# Nanobody changes at an acylphosphatase interface

The target is acylphosphatase from Psychrosphaera.

Target sequence: MKTYKYIVTGKVQGVWFRKNTKQIATQLGMTGYANNLVTGQVKVMATGTDEQHKELKAFLHVGSENAEVQTVDTEEMPQTSFEDFTTG

Starting nanobody, numbered sequentially: QVQLQESGGGLVQAGGSLRLSCAASAADFEDYVMGWYRQAPGKERAAAAAATHSGVTFAADSVKGRFTISRDNAKNTVYLQMNSLKPEDTAVYYCAAVNVDDPDQFYWGQGTQVTVSS

Predicted complex (target, then binder):
């Protein structure tokens, strides 16, 4: 299990991006969160297996119907335990 | 390089159904998130549905309950079952593929027209 931070840049707030990320991450079996940042970006923290992270990262480039994802900046973080996957 | 070929588009009356197919020429089809995008006249291309190789699916709220994505990894094919079609669903529908190991690269089909008459 590893924890990664994904900073998603683009038209990603107000377009259901966080809701879709929670749905996909939960179905993959991951825990963490997806939160809007004041910069207009979305911060995703996720804990899961390497395979789950590969799928999540690819999905983050899809986003949602009205999202326009420009970049997904990825950084490995110290392993963190989360109870579930939330949005904020 | 991935090649994607859509089929199954056409004219249909509101309330009707269509099934779109996308055949992929990829040796490692299982490594792709597959999706359907659509572009209505005067609008930007938007994601309608997607499926990961492990079977996790997404559908846009505008089509949830009406559109179902599925994939057949043995046939390198992804499908979009579209039910209860509305005139607002009129668009060019594009198959898309994103490799999980190189997710910055999207591959696109040429598109298939779906027209829903009232």
């Amino acid at each position: 299990m590893k924890t990664y931070k994904y900073i998603v840049t683009g038209k990603v707030q107000g377009v259901w991006f966080r809701k879709n990320t929670k749905q996909i991450a939960t179905q993959l079996g991951m825990t963490g969160y997806a939160n809007n940042l004041v910069t207009g970006q979305v911060k995703v923290m996720a804990t899961g297996t390497d395979e789950q992270h590969k799928e999540l990262k690819a999905f983050l480039h899809v986003g949602s119907e009205n999202a326009e994802v420009q970049t997904v900046d990825t950084e490995e973080m110290p392993q963190t335990s989360f109870e579930d996957f939330t949005t904020g | 390089q991935v090649q994607l070929q859509e089929s199954g588009g056409g004219l249909v009356q509101a309330g009707g159904s269509l099934r779109l197919s996308c055949a992929a020429s990829a040796a490692d089809f299982e490594d792709y998130v597959m999706g359907w995008y659509r572009q209505a006249p005067g609008k930007e291309r938007a994601a309608a549905a997607a499926a990961t190789h492990s079977g996790v699916t997404f559908a846009a709220d505008s089509v949830k309950g009406r559109f179902t994505i599925s994939r057949d990894n043995a046939k390198n094919t992804v499908y979009l079952q579209m039910n209860s079609l509305k005139p607002e669903d009129t668009a060019v529908y594009y198959c898309a593929a994103v490799n999980v190991d190189d997710p910055d690269q999207f591959y696109w089909g040429q598109g298939t027209q779906v027209t829903v008459s009232s």

All structures and effects here are computed predictions, and real binding may differ.

## Mutant 1

What does V33T+T57E+F58Y+P103R, spanning the binder's three CDR loops, do?

Result: Predicted affinity falls. Originally, F58 rests against target N20, F59 and S64, and P103 against target K57, A58 and H61, while V33 and T57 only graze the surface. The mutant cannot be placed reliably, and no single change can be blamed.

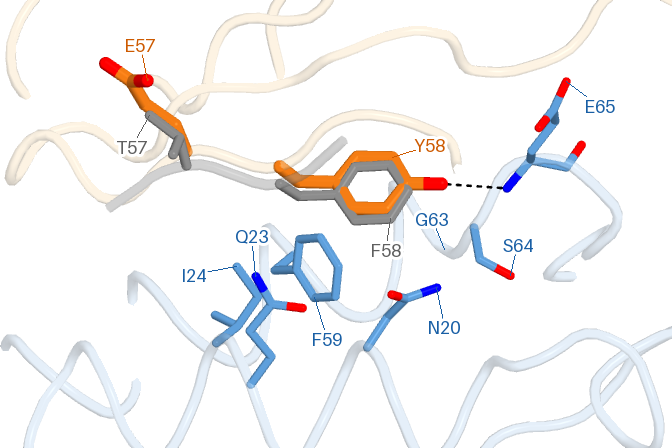
F58Y and T57E near target N20, Q23 and F59, with old side chains gray, new ones orange and target residues blue. These views use one predicted model apiece and draw its polar contacts as dashes; the description keeps to bonds found in a majority of the models.

## Mutant 2

How does V33Y+T52L+F58L+F106L, also spanning all three loops, fare?

Result: It is expected to reduce affinity, and its pose is uncertain. Leucine cannot reproduce T52's hydrogen bond to target E55, and the binder gives up two interface rings, F58 and F106. Any of these losses could matter.

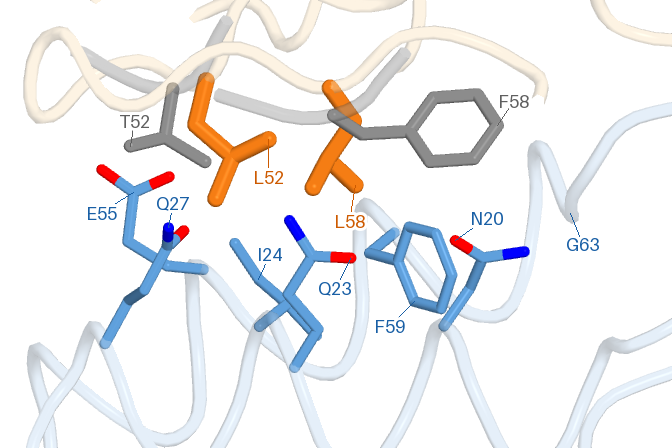
F58L and T52L near target N20, E55 and F59.

## Mutant 3

What about F106M alone, in CDR3?

Result: Predicted affinity drops. F106 lies against target H61, whereas the methionine mutant has no dependable pose. Both side chains are hydrophobic, so the flat, rigid ring may be what counts.

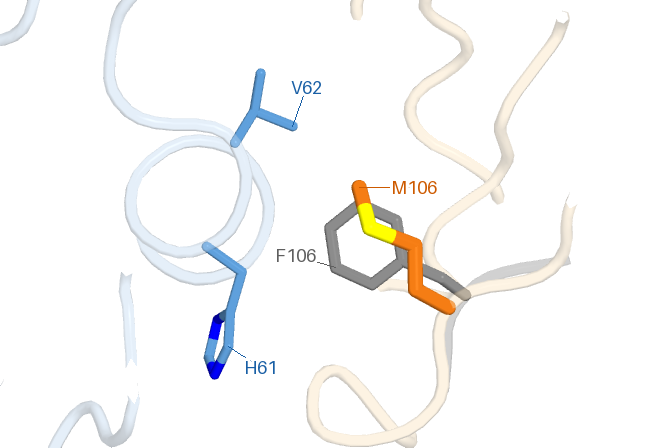
F106M beside target H61 and V62.

## Mutant 4

What follows from P103Q in CDR3?

Result: Affinity is expected to fall, and the binder's placement becomes unclear. Proline touches K57, A58 and H61 on a target helix and restricts its own backbone. Flexible glutamine may sacrifice both fit and loop shape.

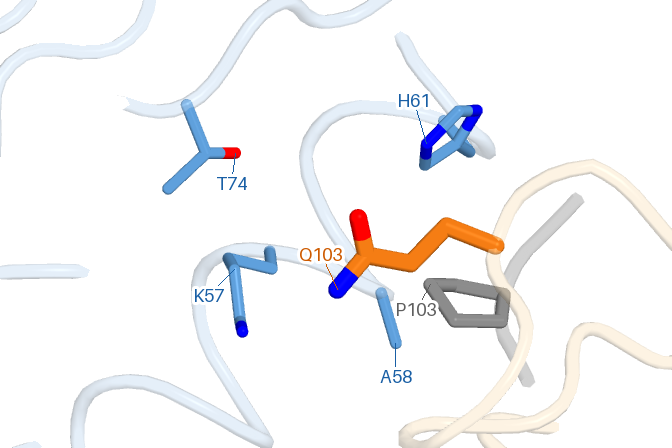
P103Q near target K57, A58 and H61.

## Mutant 5

How does A50V+N99G+V100T+D101Y, in CDR2 and CDR3, compare?

Result: It lowers predicted affinity, leaving no trustworthy pose. A50 and N99 have only marginal contacts, but V100 meets target K54, E55 and A58, and D101 forms a salt bridge with K54. Losing that charge is one plausible cause.

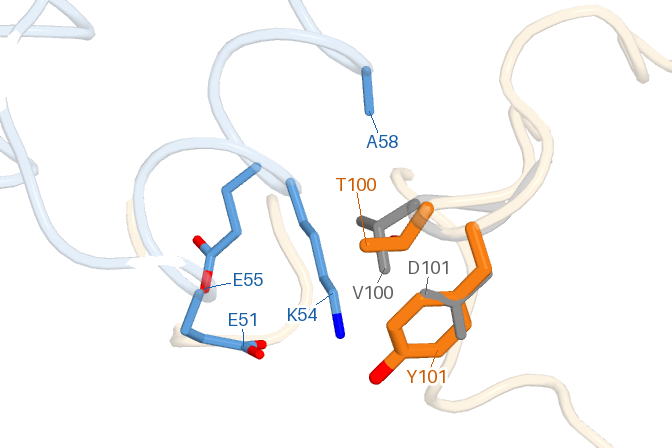
V100T and D101Y near target K54, E55 and A58.

## Mutant 6

What happens with T57Y in CDR2?

Result: Predicted affinity rises sharply, and this mutant becomes the incumbent. Threonine only skims target Q23, I24 and Q27. Tyrosine settles against Q27 and hydrogen-bonds to it through its backbone, while binder V56 reaches target F59. A better-seated CDR2 apparently outweighs the losses: binder T52's bond to E55, D104's bond to H61 and F58's contact with F59.

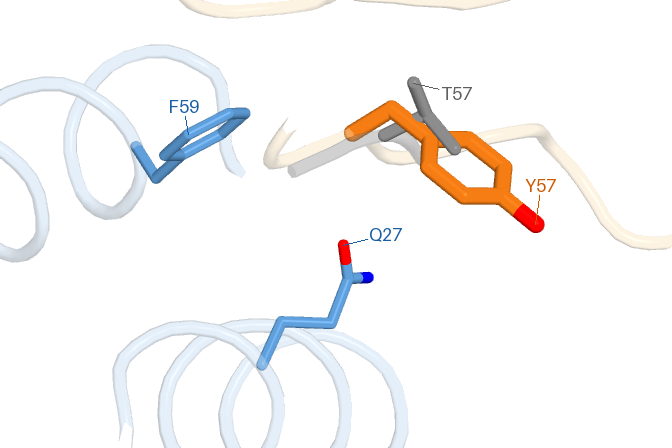
T57Y with target Q27 and F59.

## Mutant 7

What does F58Y+P103G do to the incumbent?

Result: This pair is expected to reduce affinity. Y58 gains a hydrogen bond to target E65's backbone, and binder D104 a salt bridge with target K57. However, G103 keeps none of proline's contacts, and binder V56 and Y57 lose their packing against target I24 and Q27, respectively. Extra polar bonds do not guarantee a better fit.

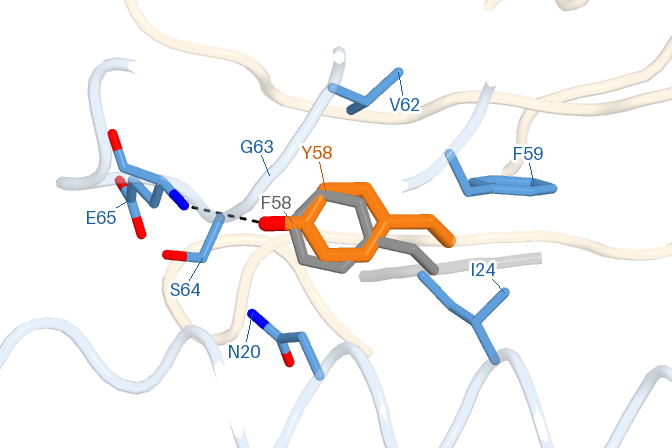
F58Y near target N20, F59 and E65.

## Mutant 8

How does G55I+Y57F+F58S+D101L, in CDR2 and CDR3, perform?

Result: Predicted affinity falls steeply, with no credible pose. The binder loses the ring that meets target N20 and S64 and the charge that pairs with target K54, while adding bulk and removing a hydroxyl near target Q27. These effects cannot be separated.

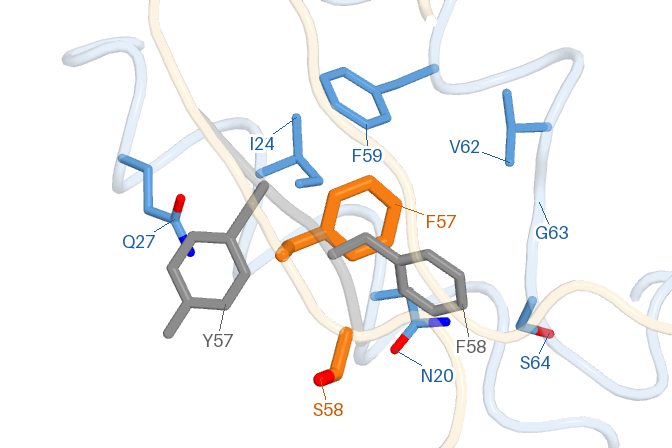
Y57F and F58S near target N20, Q27 and S64.

## Mutant 9

What is the effect of T52S+D104E, in CDR2 and CDR3?

Result: It is expected to enhance affinity greatly, giving a new incumbent. In place of threonine's packing against target E55, serine makes a hydrogen bond, and it keeps contact with target F59. The longer E104 lies against target H61, which aspartate only brushes. Binder Y37 also gains a bond to target V62's backbone. Either change may contribute.

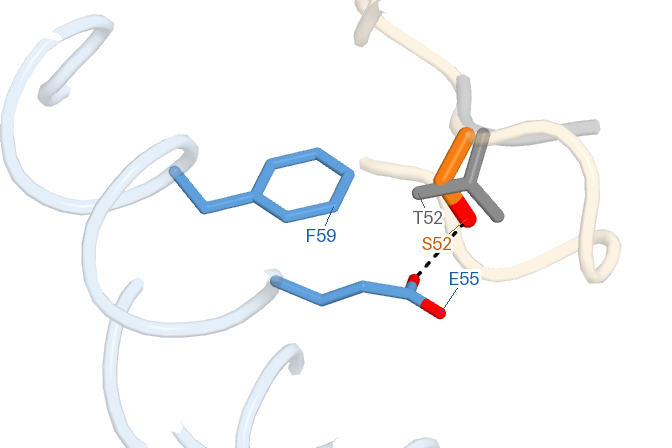
T52S with target E55 and F59.

## Mutant 10

What if that CDR2 position changes again, with S52R?

Result: A large fall in predicted affinity follows. Despite its positive charge, arginine does not pair with target E55: serine's hydrogen bond disappears, and contact with target F59 fades. The framework's contacts shift too, with binder A46 and A47 losing target E65 and R45 pairing with target E68. Arginine is probably too long here.

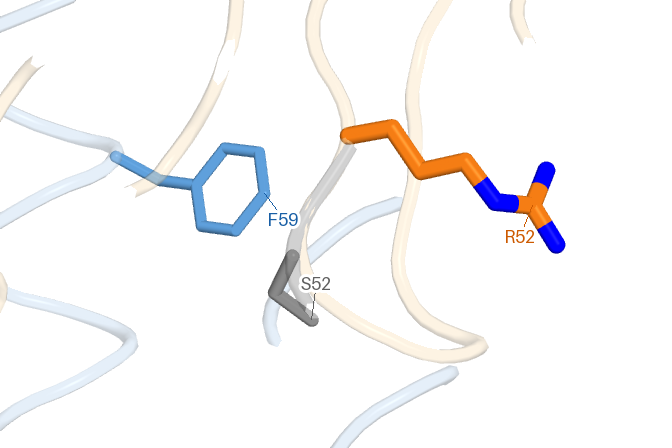
S52R near target F59, with the old binder superimposed on the new pose.

## Mutant 11

How does G55H+V56N+P103L+F106W, in CDR2 and CDR3, turn out?

Result: It is expected to reduce affinity greatly, and the pose is unresolved. V56 nestles among target I24, Q27, L28 and F59, a mostly hydrophobic patch that may suit asparagine poorly. The other three changes add bulk and could be equally responsible.

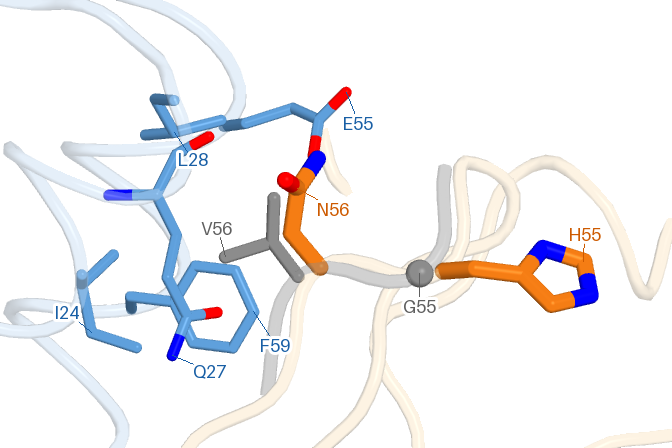
V56N and G55H near target I24, Q27, L28 and F59.

## Mutant 12

What does adding a hydroxyl in CDR3 with F106Y do?

Result: Predicted affinity drops sharply. Phenylalanine touches target H61 and V62. Tyrosine stays against H61 and hydrogen-bonds to both residues' backbones, but binder Y37 loses its bond to V62. The hydroxyl may displace that partner, though the contacts hardly explain so large a loss.

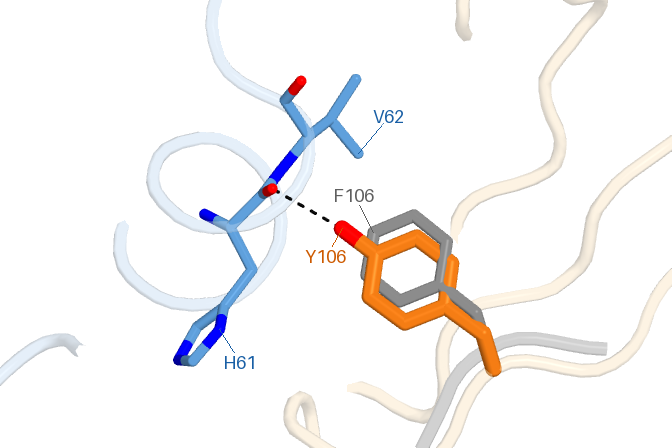
F106Y beside target H61 and V62.

## Mutant 13

How does S54Q+V56T in CDR2 compare?

Result: Predicted affinity is essentially unchanged, so the incumbent stays. Q54 touches target E55 without serine's hydrogen bond. T56, shaped like valine, keeps its contacts with target I24, Q27, L28 and F59 and bonds to E55 itself, perhaps compensating.

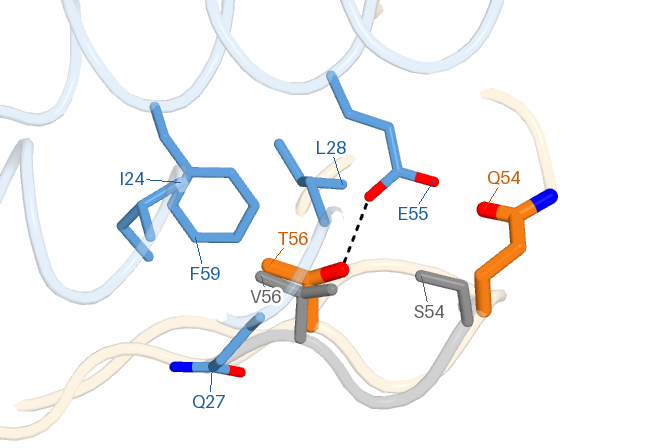
V56T and S54Q near target I24, L28, E55 and F59.

## Mutant 14

What comes of E30R+Y57L+F58W+V98I, across all three loops?

Result: Predicted affinity rises, and all four changes enter the incumbent. W58 hydrogen-bonds to target N20 and meets I24 and S64, whereas phenylalanine touches N20, F59 and V62. I98 rests on target A58, which valine only grazes. L57 loses tyrosine's packing but keeps the backbone bond to target Q27, and position 30 makes no lasting contact either way.

Elsewhere, binder A50 reaches target F59, and S52 and S54 engage E55 more fully, although Y37's bond to V62 goes. No one change can claim the gain.

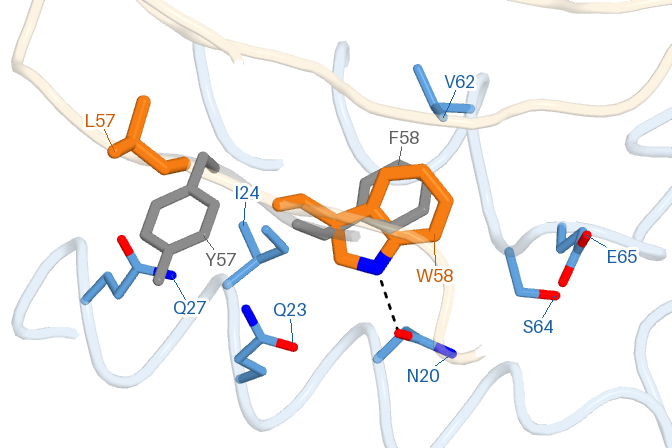
F58W and Y57L near target N20, I24, Q27 and S64.

## Mutant 15

What does I98M in CDR3 do?

Result: The change is expected to reduce affinity. Methionine trades isoleucine's contact with target A58 for one with V62. The shorter, branched side chain probably fits this helix better.

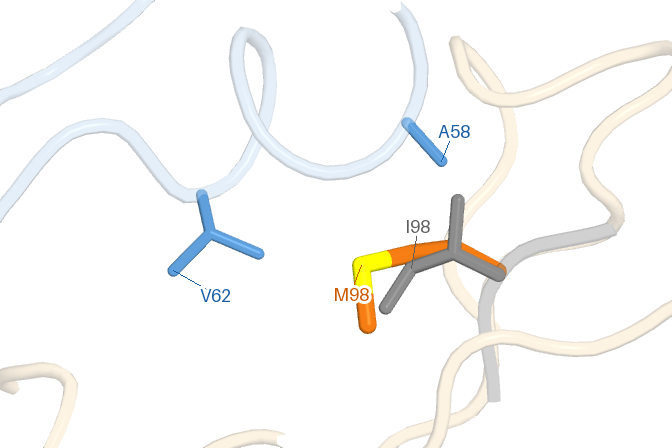
I98M with target A58 and V62.

## Mutant 16

How does A51V+G55Q+V100A+D101N, in CDR2 and CDR3, fare?

Result: Predicted affinity falls heavily. Neutral N101 replaces the salt bridge to target K54 with a hydrogen bond, and A100 keeps K54 but loses E55. Binder positions 51 and 55 remain at the fringe. Weaker CDR3 contacts are a possible cause, but are not tested alone.

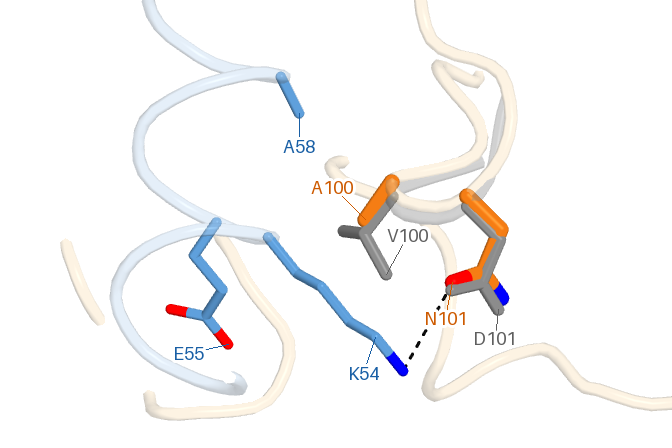
V100A and D101N near target K54, E55 and A58.

## Mutant 17

What about G55H alone, in CDR2?

Result: It is expected to reduce affinity greatly. Like glycine, histidine scarcely reaches target Q27, yet binder S52 loses its packing against target E55 and S54 its backbone bond to it. Glycine may permit a loop shape that positions these neighbors, consistent with the losses in every mutant replacing it.

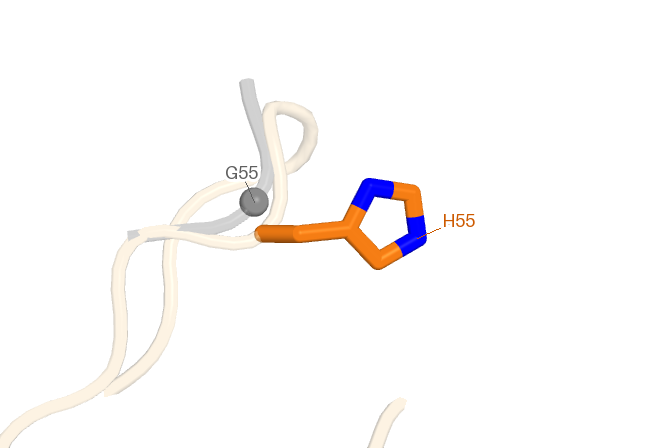
G55H, with no target residue close enough to be drawn.

## The best design

Mutant 14 is best overall, with a confidently modelled interface and much higher predicted affinity than the start. It carries E30R+T52S+T57L+F58W+V98I+D104E.

Final sequence: QVQLQESGGGLVQAGGSLRLSCAASAADFRDYVMGWYRQAPGKERAAAAAASHSGVLWAADSVKGRFTISRDNAKNTVYLQMNSLKPEDTAVYYCAAINVDDPEQFYWGQGTQVTVSS

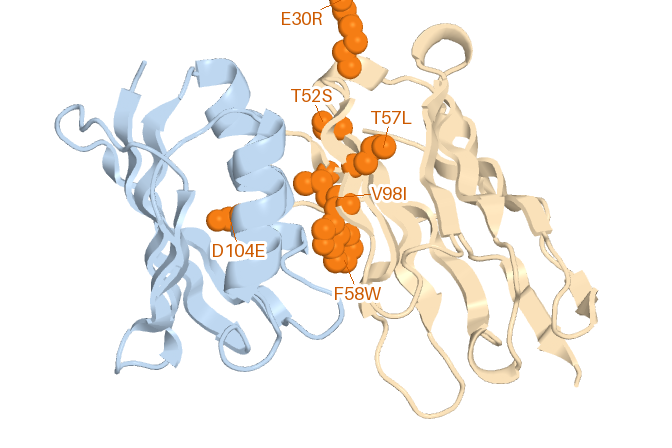
The final complex, with the target pale blue, the binder pale orange and side chains that differ from the start as orange spheres.

## What this target wants

In CDR2, the predictions favor a small hydroxyl side chain at 52 facing target E55, a second hydrogen-bond donor nearby, and glycine at 55. They favor a compact, branched residue at 56 against target I24, L28 and F59, a backbone bond from 57 to target Q27, and a large ring at 58 beside target N20.

In CDR3, they favor binder I98 against target A58, V100 and negatively charged D101 at target K54, and P103, E104 and F106 around target H61.

The framework contacts are never tested directly, but the final model retains binder R38, A46, A60 and S62 at target E65, and D61 paired with target K19.

The predictions argue against arginine at binder position 52, bulk at 55, methionine at 98, and replacing P103 or F106, even when a replacement adds hydrogen bonds.